Shaping a minibinder against the PX domain of a mouse kinase-like protein

Our target is the PX domain of the mouse PX domain-containing protein kinase-like protein.

Its sequence is: LDDTVPLTAAVEASQSLQSHTEYIIRVQRGISAENSWQIVRRYSDFDLLNNSLQITGLSLPLPPKKLIGNMDREFIAERQRGLQNYLNVIMANHVLSNCELLKKFLDPNNYSA

We start from a 76-residue minibinder: HHEGSSDDDERKKRRKRRLKKEYRRMLKGLRDEMESLERKFANGDASAADRRRYQSLKQEFQDALAQFDEEMKAIN

In silico complex, binder last:
């Protein structure tokens, strides 16, 4: 469709649940806030996206996994910044910014792993 | 029929490895050609045909990536 209208994604907040952290992400098409929506994703959703994108051979800056201590507030804040940077890199890439994998990841409807 | 046999899991792993290898090769070829054209754009050396080729390669890349995702999901 119209792949000349850029998307932006801002990781606005995190929520700690019992076993994981969720990140609240605002996605906006173009400069109009009316064309925006929120999605909720967790680190494993980013990890799945990144695994799928690794086939491209592009070096993408996904923050590292951490299996123990990943609920620490300082870790969560640092990871949130890293996830923001990860999305910024993908959204700036001419090939990735409109690919179907990214569109599904940013889709406000059902996103299941 | 067996449910969740270890032989079934190994077949799926081999299928996935082969699929990844095929798509890695194809996507690398597309990316390399796209990067070559991007250098022409940066240098001001690109023709109208180069710009059309680039758009075609971009579409092929995006289609291949989407198809890879669908085929991987089909394996489990």
């Amino acid at each position: 469709l119209d792949d000349t209208v850029p998307l932006t994604a801002a990781v606005e907040a995190s929520q700690s649940l019992q076993s994981h952290t969720e990140y609240i992400i605002r996605v906006q098409r173009g400069i109009s806030a009316e064309n925006s929506w929120q999605i909720v994703r967790r680190y494993s959703d980013f990890d799945l996206l990144n695994n799928s994108l690794q086939i491209t051979g592009l070096s993408l800056p996904l923050p590292p996994k951490k299996l123990i201590g990943n609920m620490d507030r300082e870790f969560i804040a640092e990871r949130q910044r890293g996830l923001q940077n990860y999305l910024n890199v993908i959204m700036a890439n001419h090939v990735l910014s409109n690919c179907e994998l990214l569109k599904k990841f940013l889709d406000p409807n059902n996103y299941s792993a | 029929h067996h449910e969740g046999s270890s032989d079934d899991d190994e077949r799926k792993k081999r299928r996935k490895r082969r699929l990844k290898k095929e798509y890695r090769r194809m996507l690398k070829g597309l990316r390399d050609e796209m990067e070559s054209l991007e250098r022409k754009f940066a240098n001001g050396d690109a023709s109208a045909a180069d710009r059309r080729r680039y758009q075609s390669l971009k579409q092929e890349f995006q289609d291949a990536l989407a198809q890879f995702d669908e085929e991987m999901k089909a394996i489990n």

The site on the target has two parts. One runs from S52 through I55 and T56 into a loop carrying G57 and L58. The other is a mostly helical stretch from H94 to K104, including V95, C99, E100 and L101.

The binder approaches with two helices. On the first, K20, Y23, R24 and L27 surround the target's I55, while R31 meets its L58 and M34 its V95. On the second, F61, Q62, L65, F68 and D69 span both parts of the site.

Every structure and binding outcome here comes from computer prediction, not from measurement. At each step we mutate the best binder so far, the incumbent, and compare the result with it.

We begin with R31->N, F61->K and E70->D, which together likely make a much looser binder. The model can no longer place it reliably on the target. Before, R31 lay against the target's L58, F61 covered its T56 and V95, and E70 had no lasting contact. Putting a charge where a ring met nonpolar surface is a plausible cause, but we cannot separate the three mutations. The starting design stays.

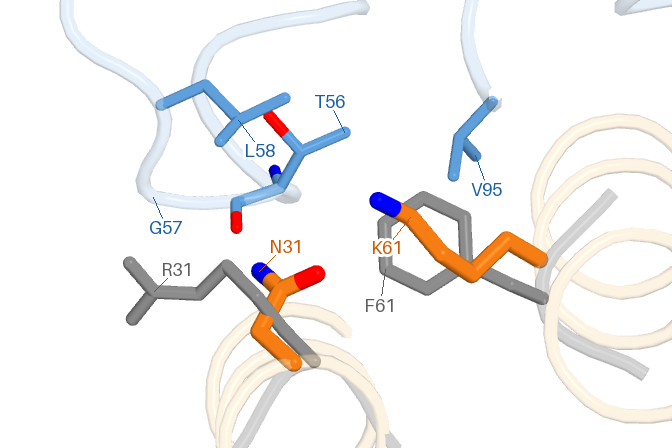
R31->N and F61->K, overlaid on the earlier pose near the target's T56, L58 and V95, with old side chains gray, new ones orange and target residues blue. These views use one predicted model apiece and draw its polar contacts as dashes; the description keeps to bonds found in a majority of the models.

Next comes E70->K, and the predicted outcome for engagement of the target is an improvement. Neither glutamate nor lysine holds a steady contact here, although the binder's K58 now reaches the target's V95. Reversing a charge could alter the wider electrostatics or the helix itself, but the contacts offer no clear explanation. K70 joins the incumbent.

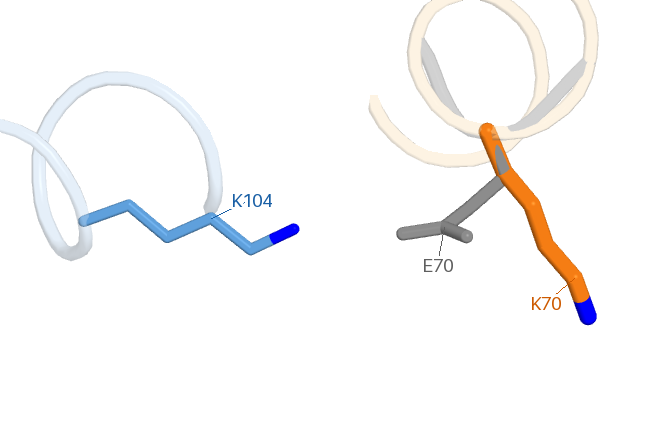
E70->K, with the target's K104.

Now we make the change A66->N, and the computed result is a decline in binding. Alanine only grazed the target's E100, whereas asparagine rests against it and hydrogen bonds to its backbone. Meanwhile the binder's Q62 loses its own hydrogen bond to the target's V95 backbone and merely leans on that residue. The exchange may be a poor one in this setting, and we keep A66.

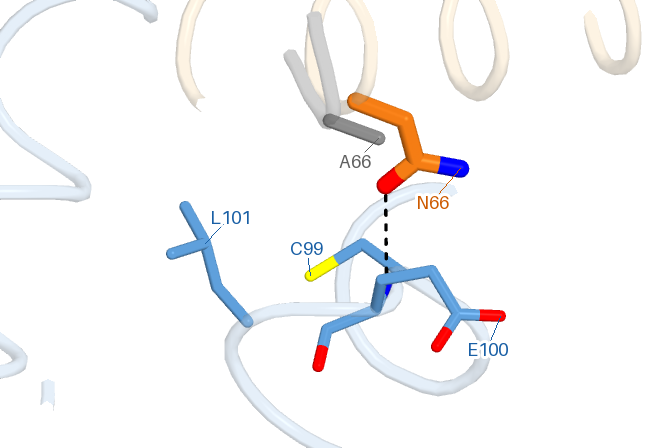
A66->N beside the target's C99, E100 and L101.

F61->L likely loosens binding relative to the incumbent. Phenylalanine covered both T56 and V95 on the target, while leucine reaches only V95. The binder's L27 and R31 pick up T56, but its L65 loses the target's L101. Leucine is still hydrophobic, so the ring's size and shape seem to matter. F61 remains.

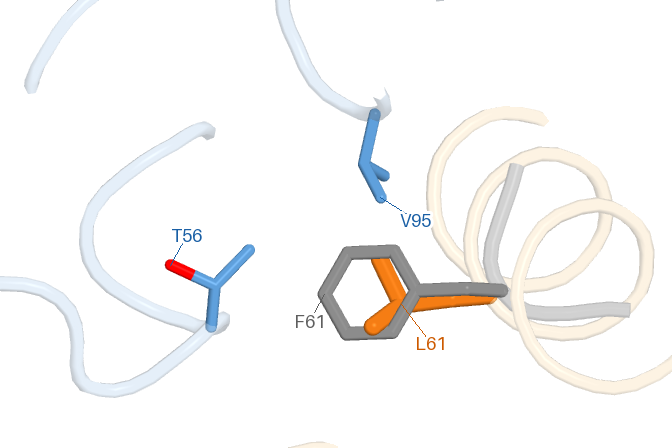
F61->L with the target's T56 and V95.

With E38->Q, engagement of the target is expected to improve. This first-helix position has no lasting contact before or after, so the interface does not explain the gain. As with E70->K, an acidic side chain goes away, which hints at a charge effect without establishing one. We carry Q38 forward.

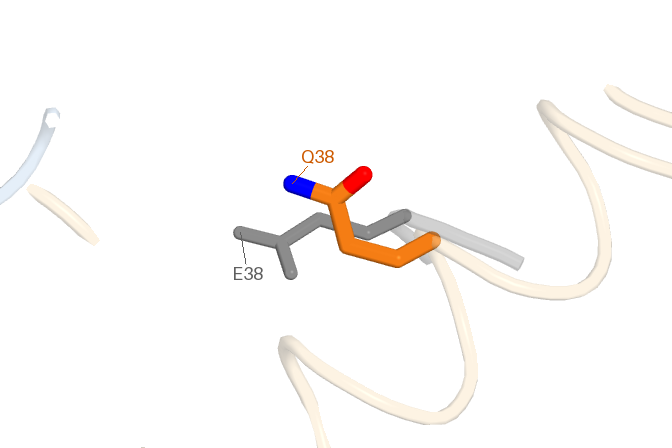
E38->Q, with no target residue near enough to show.

The next step pairs Y23->K with F61->I, and predicted binding declines sharply. K23 still touches the target's I55, as tyrosine did, but I61 keeps V95 and loses T56. The binder's K20 also leaves I55, while its L65 gains I55 and its F68 gains the target's S52. Removing two aromatic rings may leave a poorer fit that these new contacts cannot repair, though we cannot apportion the damage. Both mutations are dropped.

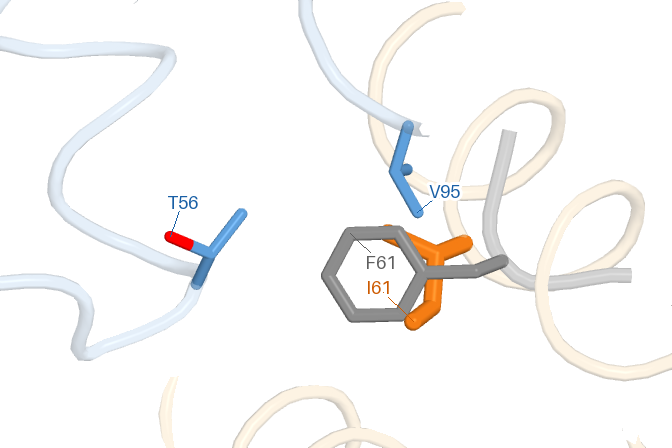
F61->I with the target's T56 and V95.

R24->A probably gives a looser binder too. Alanine still touches the target's I55, so the pattern of contacts is unchanged. Arginine, however, has a long hydrocarbon stem that can cover more of an isoleucine than a methyl group can. That coverage, or the positive charge, may be what is missed. We retain R24.

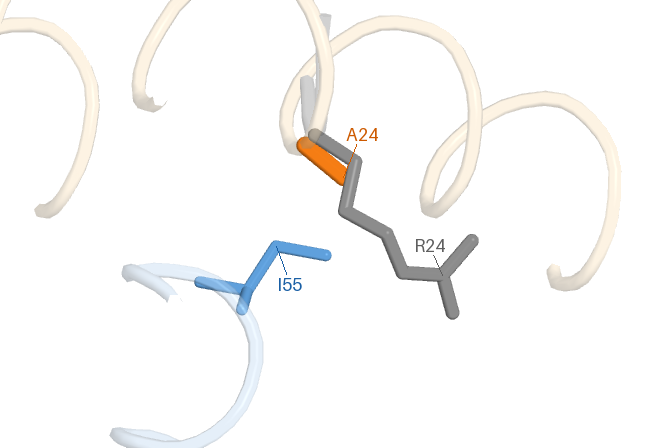
R24->A beside the target's I55.

For F68->I, the modelled effect on engagement is a large loss. The ring sat against the target's I55, and with isoleucine no dependable bound arrangement emerges. This mutation comes alone, so it tells us directly that the position is sensitive. A shorter, branched side chain presumably cannot reproduce the broad face of the ring. F68 stays.

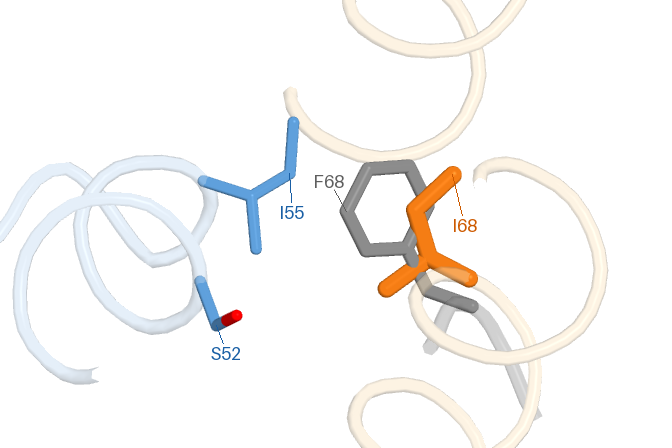
F68->I near the target's S52 and I55.

We then change three residues, K20->F, R24->L and K58->Y, and the calculation gives a steep decline in binding. K20 and R24 had flanked the target's I55, and the binder's K58 had brushed its H94 and V95. The variant has no convincing placement. Whichever mutation is responsible, adding hydrophobic side chains around nonpolar residues does not guarantee a fit. The incumbent stands.

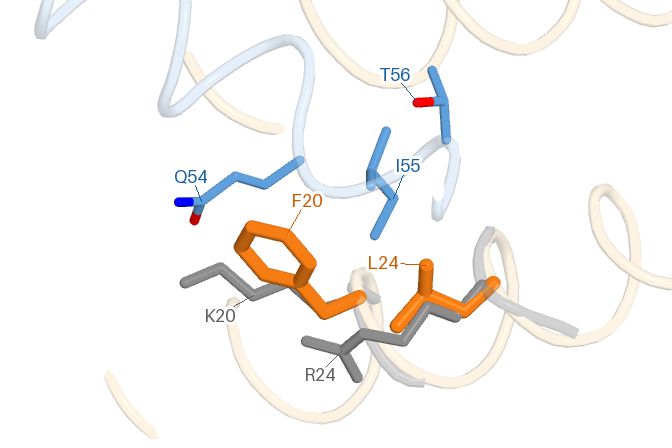
K20->F and R24->L, overlaid on the earlier pose near the target's Q54, I55 and T56.

F61->R likely makes binding far weaker than the incumbent's. Where the ring bridged the target's T56 and V95, arginine leaves the model unsure how the proteins meet. It has length to spare, but burying its charged tip against these residues would probably be costly. We keep the phenylalanine.

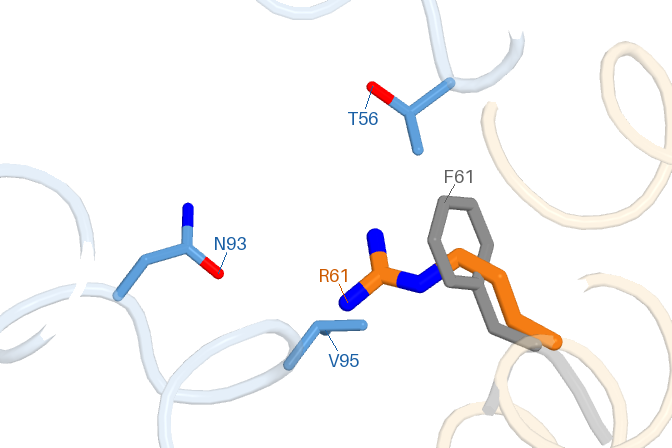
F61->R, overlaid on the earlier pose near the target's T56, N93 and V95.

The predicted outcome of L27->M, L65->Q and F68->H is a heavy loss of engagement, with no reliable docking. L27 and F68 had rested on the target's I55, and L65 on its T56, C99 and L101. Glutamine and histidine bring polar groups into a largely nonpolar contact, a likely liability, although no single mutation can be blamed. None is kept.

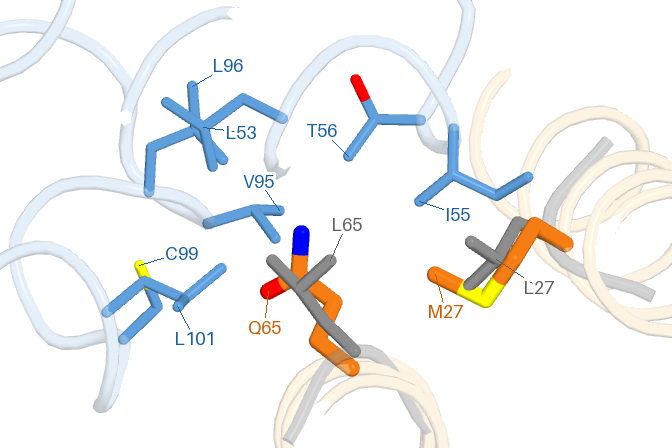
L65->Q and L27->M, overlaid on the earlier pose near the target's I55, T56, C99 and L101.

Now the binder receives K58->Q and Q62->I, and computed binding improves. Q58 settles against the target's H94 and V95, which lysine only skimmed. I62 gives up the hydrogen bond to the V95 backbone, but keeps touching V95 and adds the target's N98. Elsewhere, the binder's M34 loses V95, and its L65 loses C99 and L101. A snugger fit around V95 may outweigh those losses. The credit belongs to the pair, and both enter the incumbent.

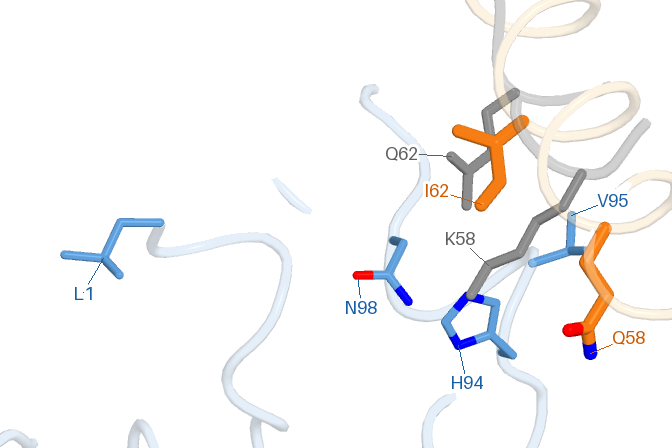
Q62->I and K58->Q near the target's H94, V95 and N98.

Together, R24->L, Q58->N and F61->Y likely produce a much looser binder, one the model cannot seat with confidence. The original residues touched the target's I55, its H94 and V95, and its T56 and V95, respectively. Asparagine shortens the reach, and tyrosine adds a hydroxyl that may find neither room nor a partner. Any of the three could be at fault, and all are set aside.

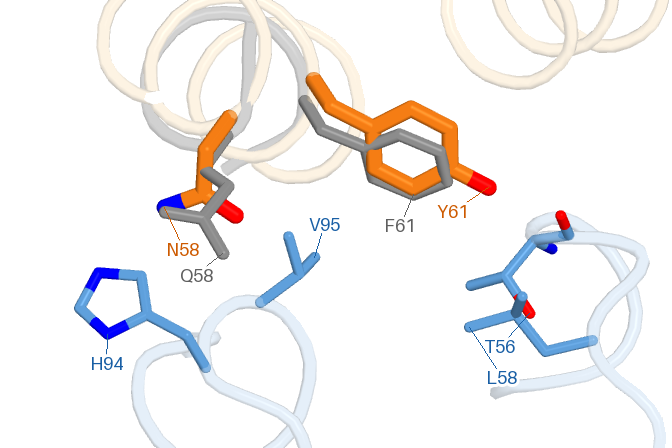
F61->Y and Q58->N, overlaid on the earlier pose near the target's T56, H94 and V95.

The effect of R31->S on engagement is a predicted loss. In the current incumbent, R31 hydrogen bonds to the backbone of the target's T56 and lies against its G57. Serine makes no steady contact at all. It can also donate a hydrogen bond, but is presumably too short to reach this one. R31 stays.

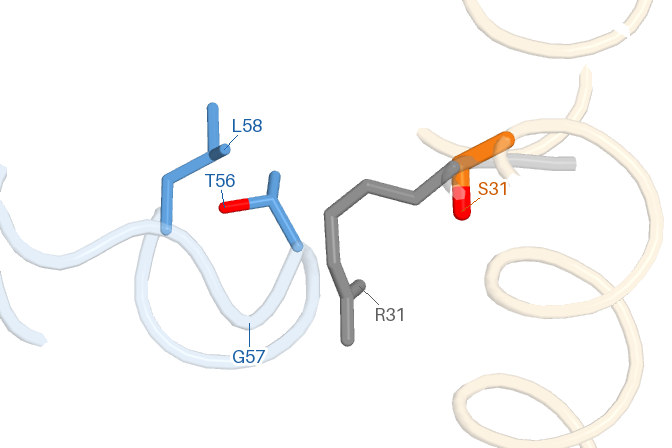
R31->S near the target's T56, G57 and L58.

We next apply D7->G and R53->K, and modelled binding is essentially unchanged. Neither position holds onto the target before or after, which fits that result. This pair also removes an acidic residue, so doing that is no sure route to a gain. The incumbent remains.

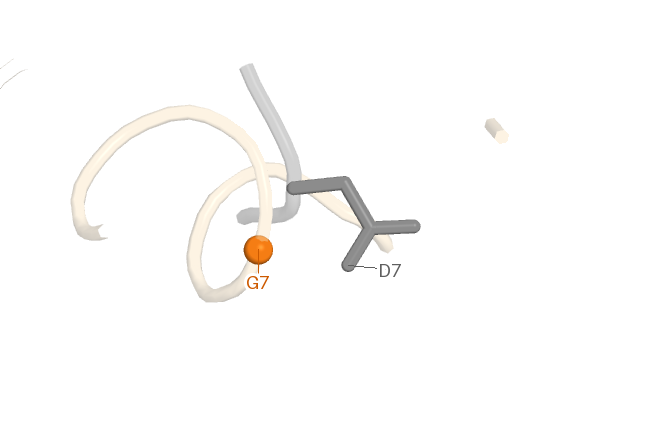
D7->G, with no target residue near enough to show.

G29->P, E33->Q and A66->N together likely make a tighter binder. Positions 29 and 33 have no steady target contact either way. N66, unlike alanine, rests on the target's E100 and hydrogen bonds to its backbone, while the binder's L65 gains the target's I55 and regains its C99.

Remember that A66->N alone was unfavorable earlier. Position 62 is now isoleucine, with no side-chain hydrogen bond to lose, which might explain the difference. But proline tends to bend a helix and E33->Q removes a charge, so either could also contribute. All three are carried forward.

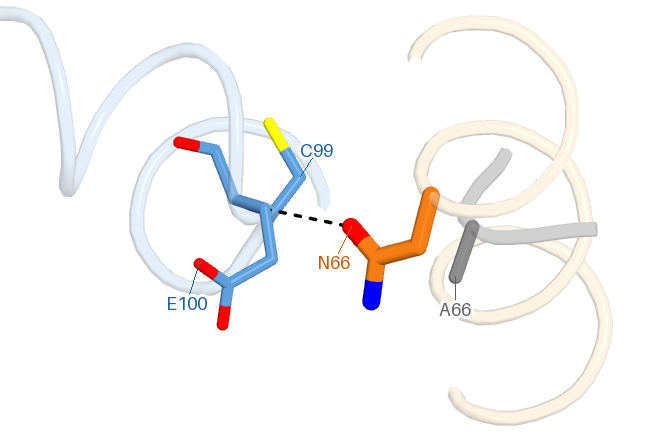
A66->N beside the target's C99 and E100.

For L27->G with R31->I, the prediction is a large loss of engagement, and no trustworthy complex forms. Glycine removes the side chain that met the target's I55 and tends to destabilize helices. Isoleucine cannot supply arginine's hydrogen bond to the target's T56 backbone. Both could hurt, and neither is adopted.

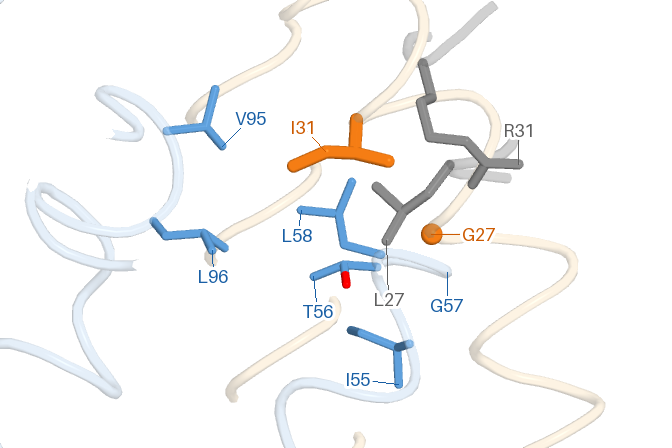
R31->I and L27->G, overlaid on the earlier pose near the target's I55, T56 and G57.

The best design overall therefore carries G29->P, E33->Q, E38->Q, K58->Q, Q62->I, A66->N and E70->K. It is predicted to bind far better than the start, and the model is confident in its interface.

Its sequence is: HHEGSSDDDERKKRRKRRLKKEYRRMLKPLRDQMESLQRKFANGDASAADRRRYQSLQQEFIDALNQFDKEMKAIN

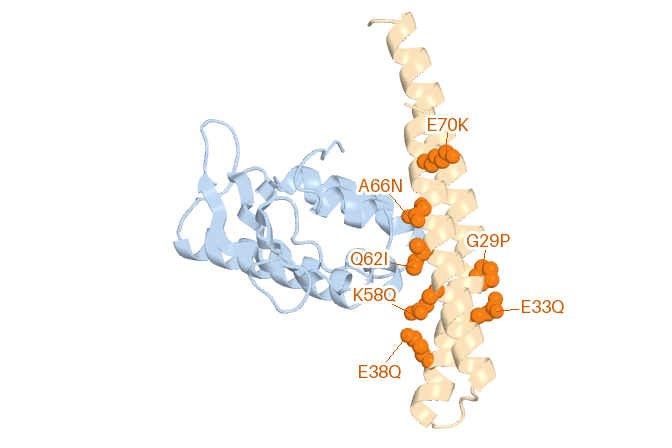
The whole final complex, with the target pale blue, the binder pale orange and side chains that differ from the start as orange spheres.

So what does this target want? The predictions favor substantial side chains around its I55, supplied by the binder's K20, Y23, R24, L27, L65 and F68. They favor phenylalanine at 61, spanning the target's T56 and V95, and at 68, against its S52 and I55. Position 31 prefers a long hydrogen-bond donor such as arginine, which reaches the T56 backbone.

Around the target's V95, the predictions favor the neutral Q58 together with the hydrophobic I62. N66 can engage the target's E100 backbone, but appears only in a favorable design when other mutations accompany it. The binder's D69 touches the target's L101 and forms a salt bridge with its K104, close to the like-charged binder residue K73, though neither 69 nor 73 was varied. Away from the contacts, K70 and Q38 are favored for reasons that remain unclear.

The predictions argue against smaller or charged replacements at 61, isoleucine at 68, and cutting back the long side chains at 24 and 31. More tentatively, they also argue against polar groups at 65 and 68 and glycine at 27.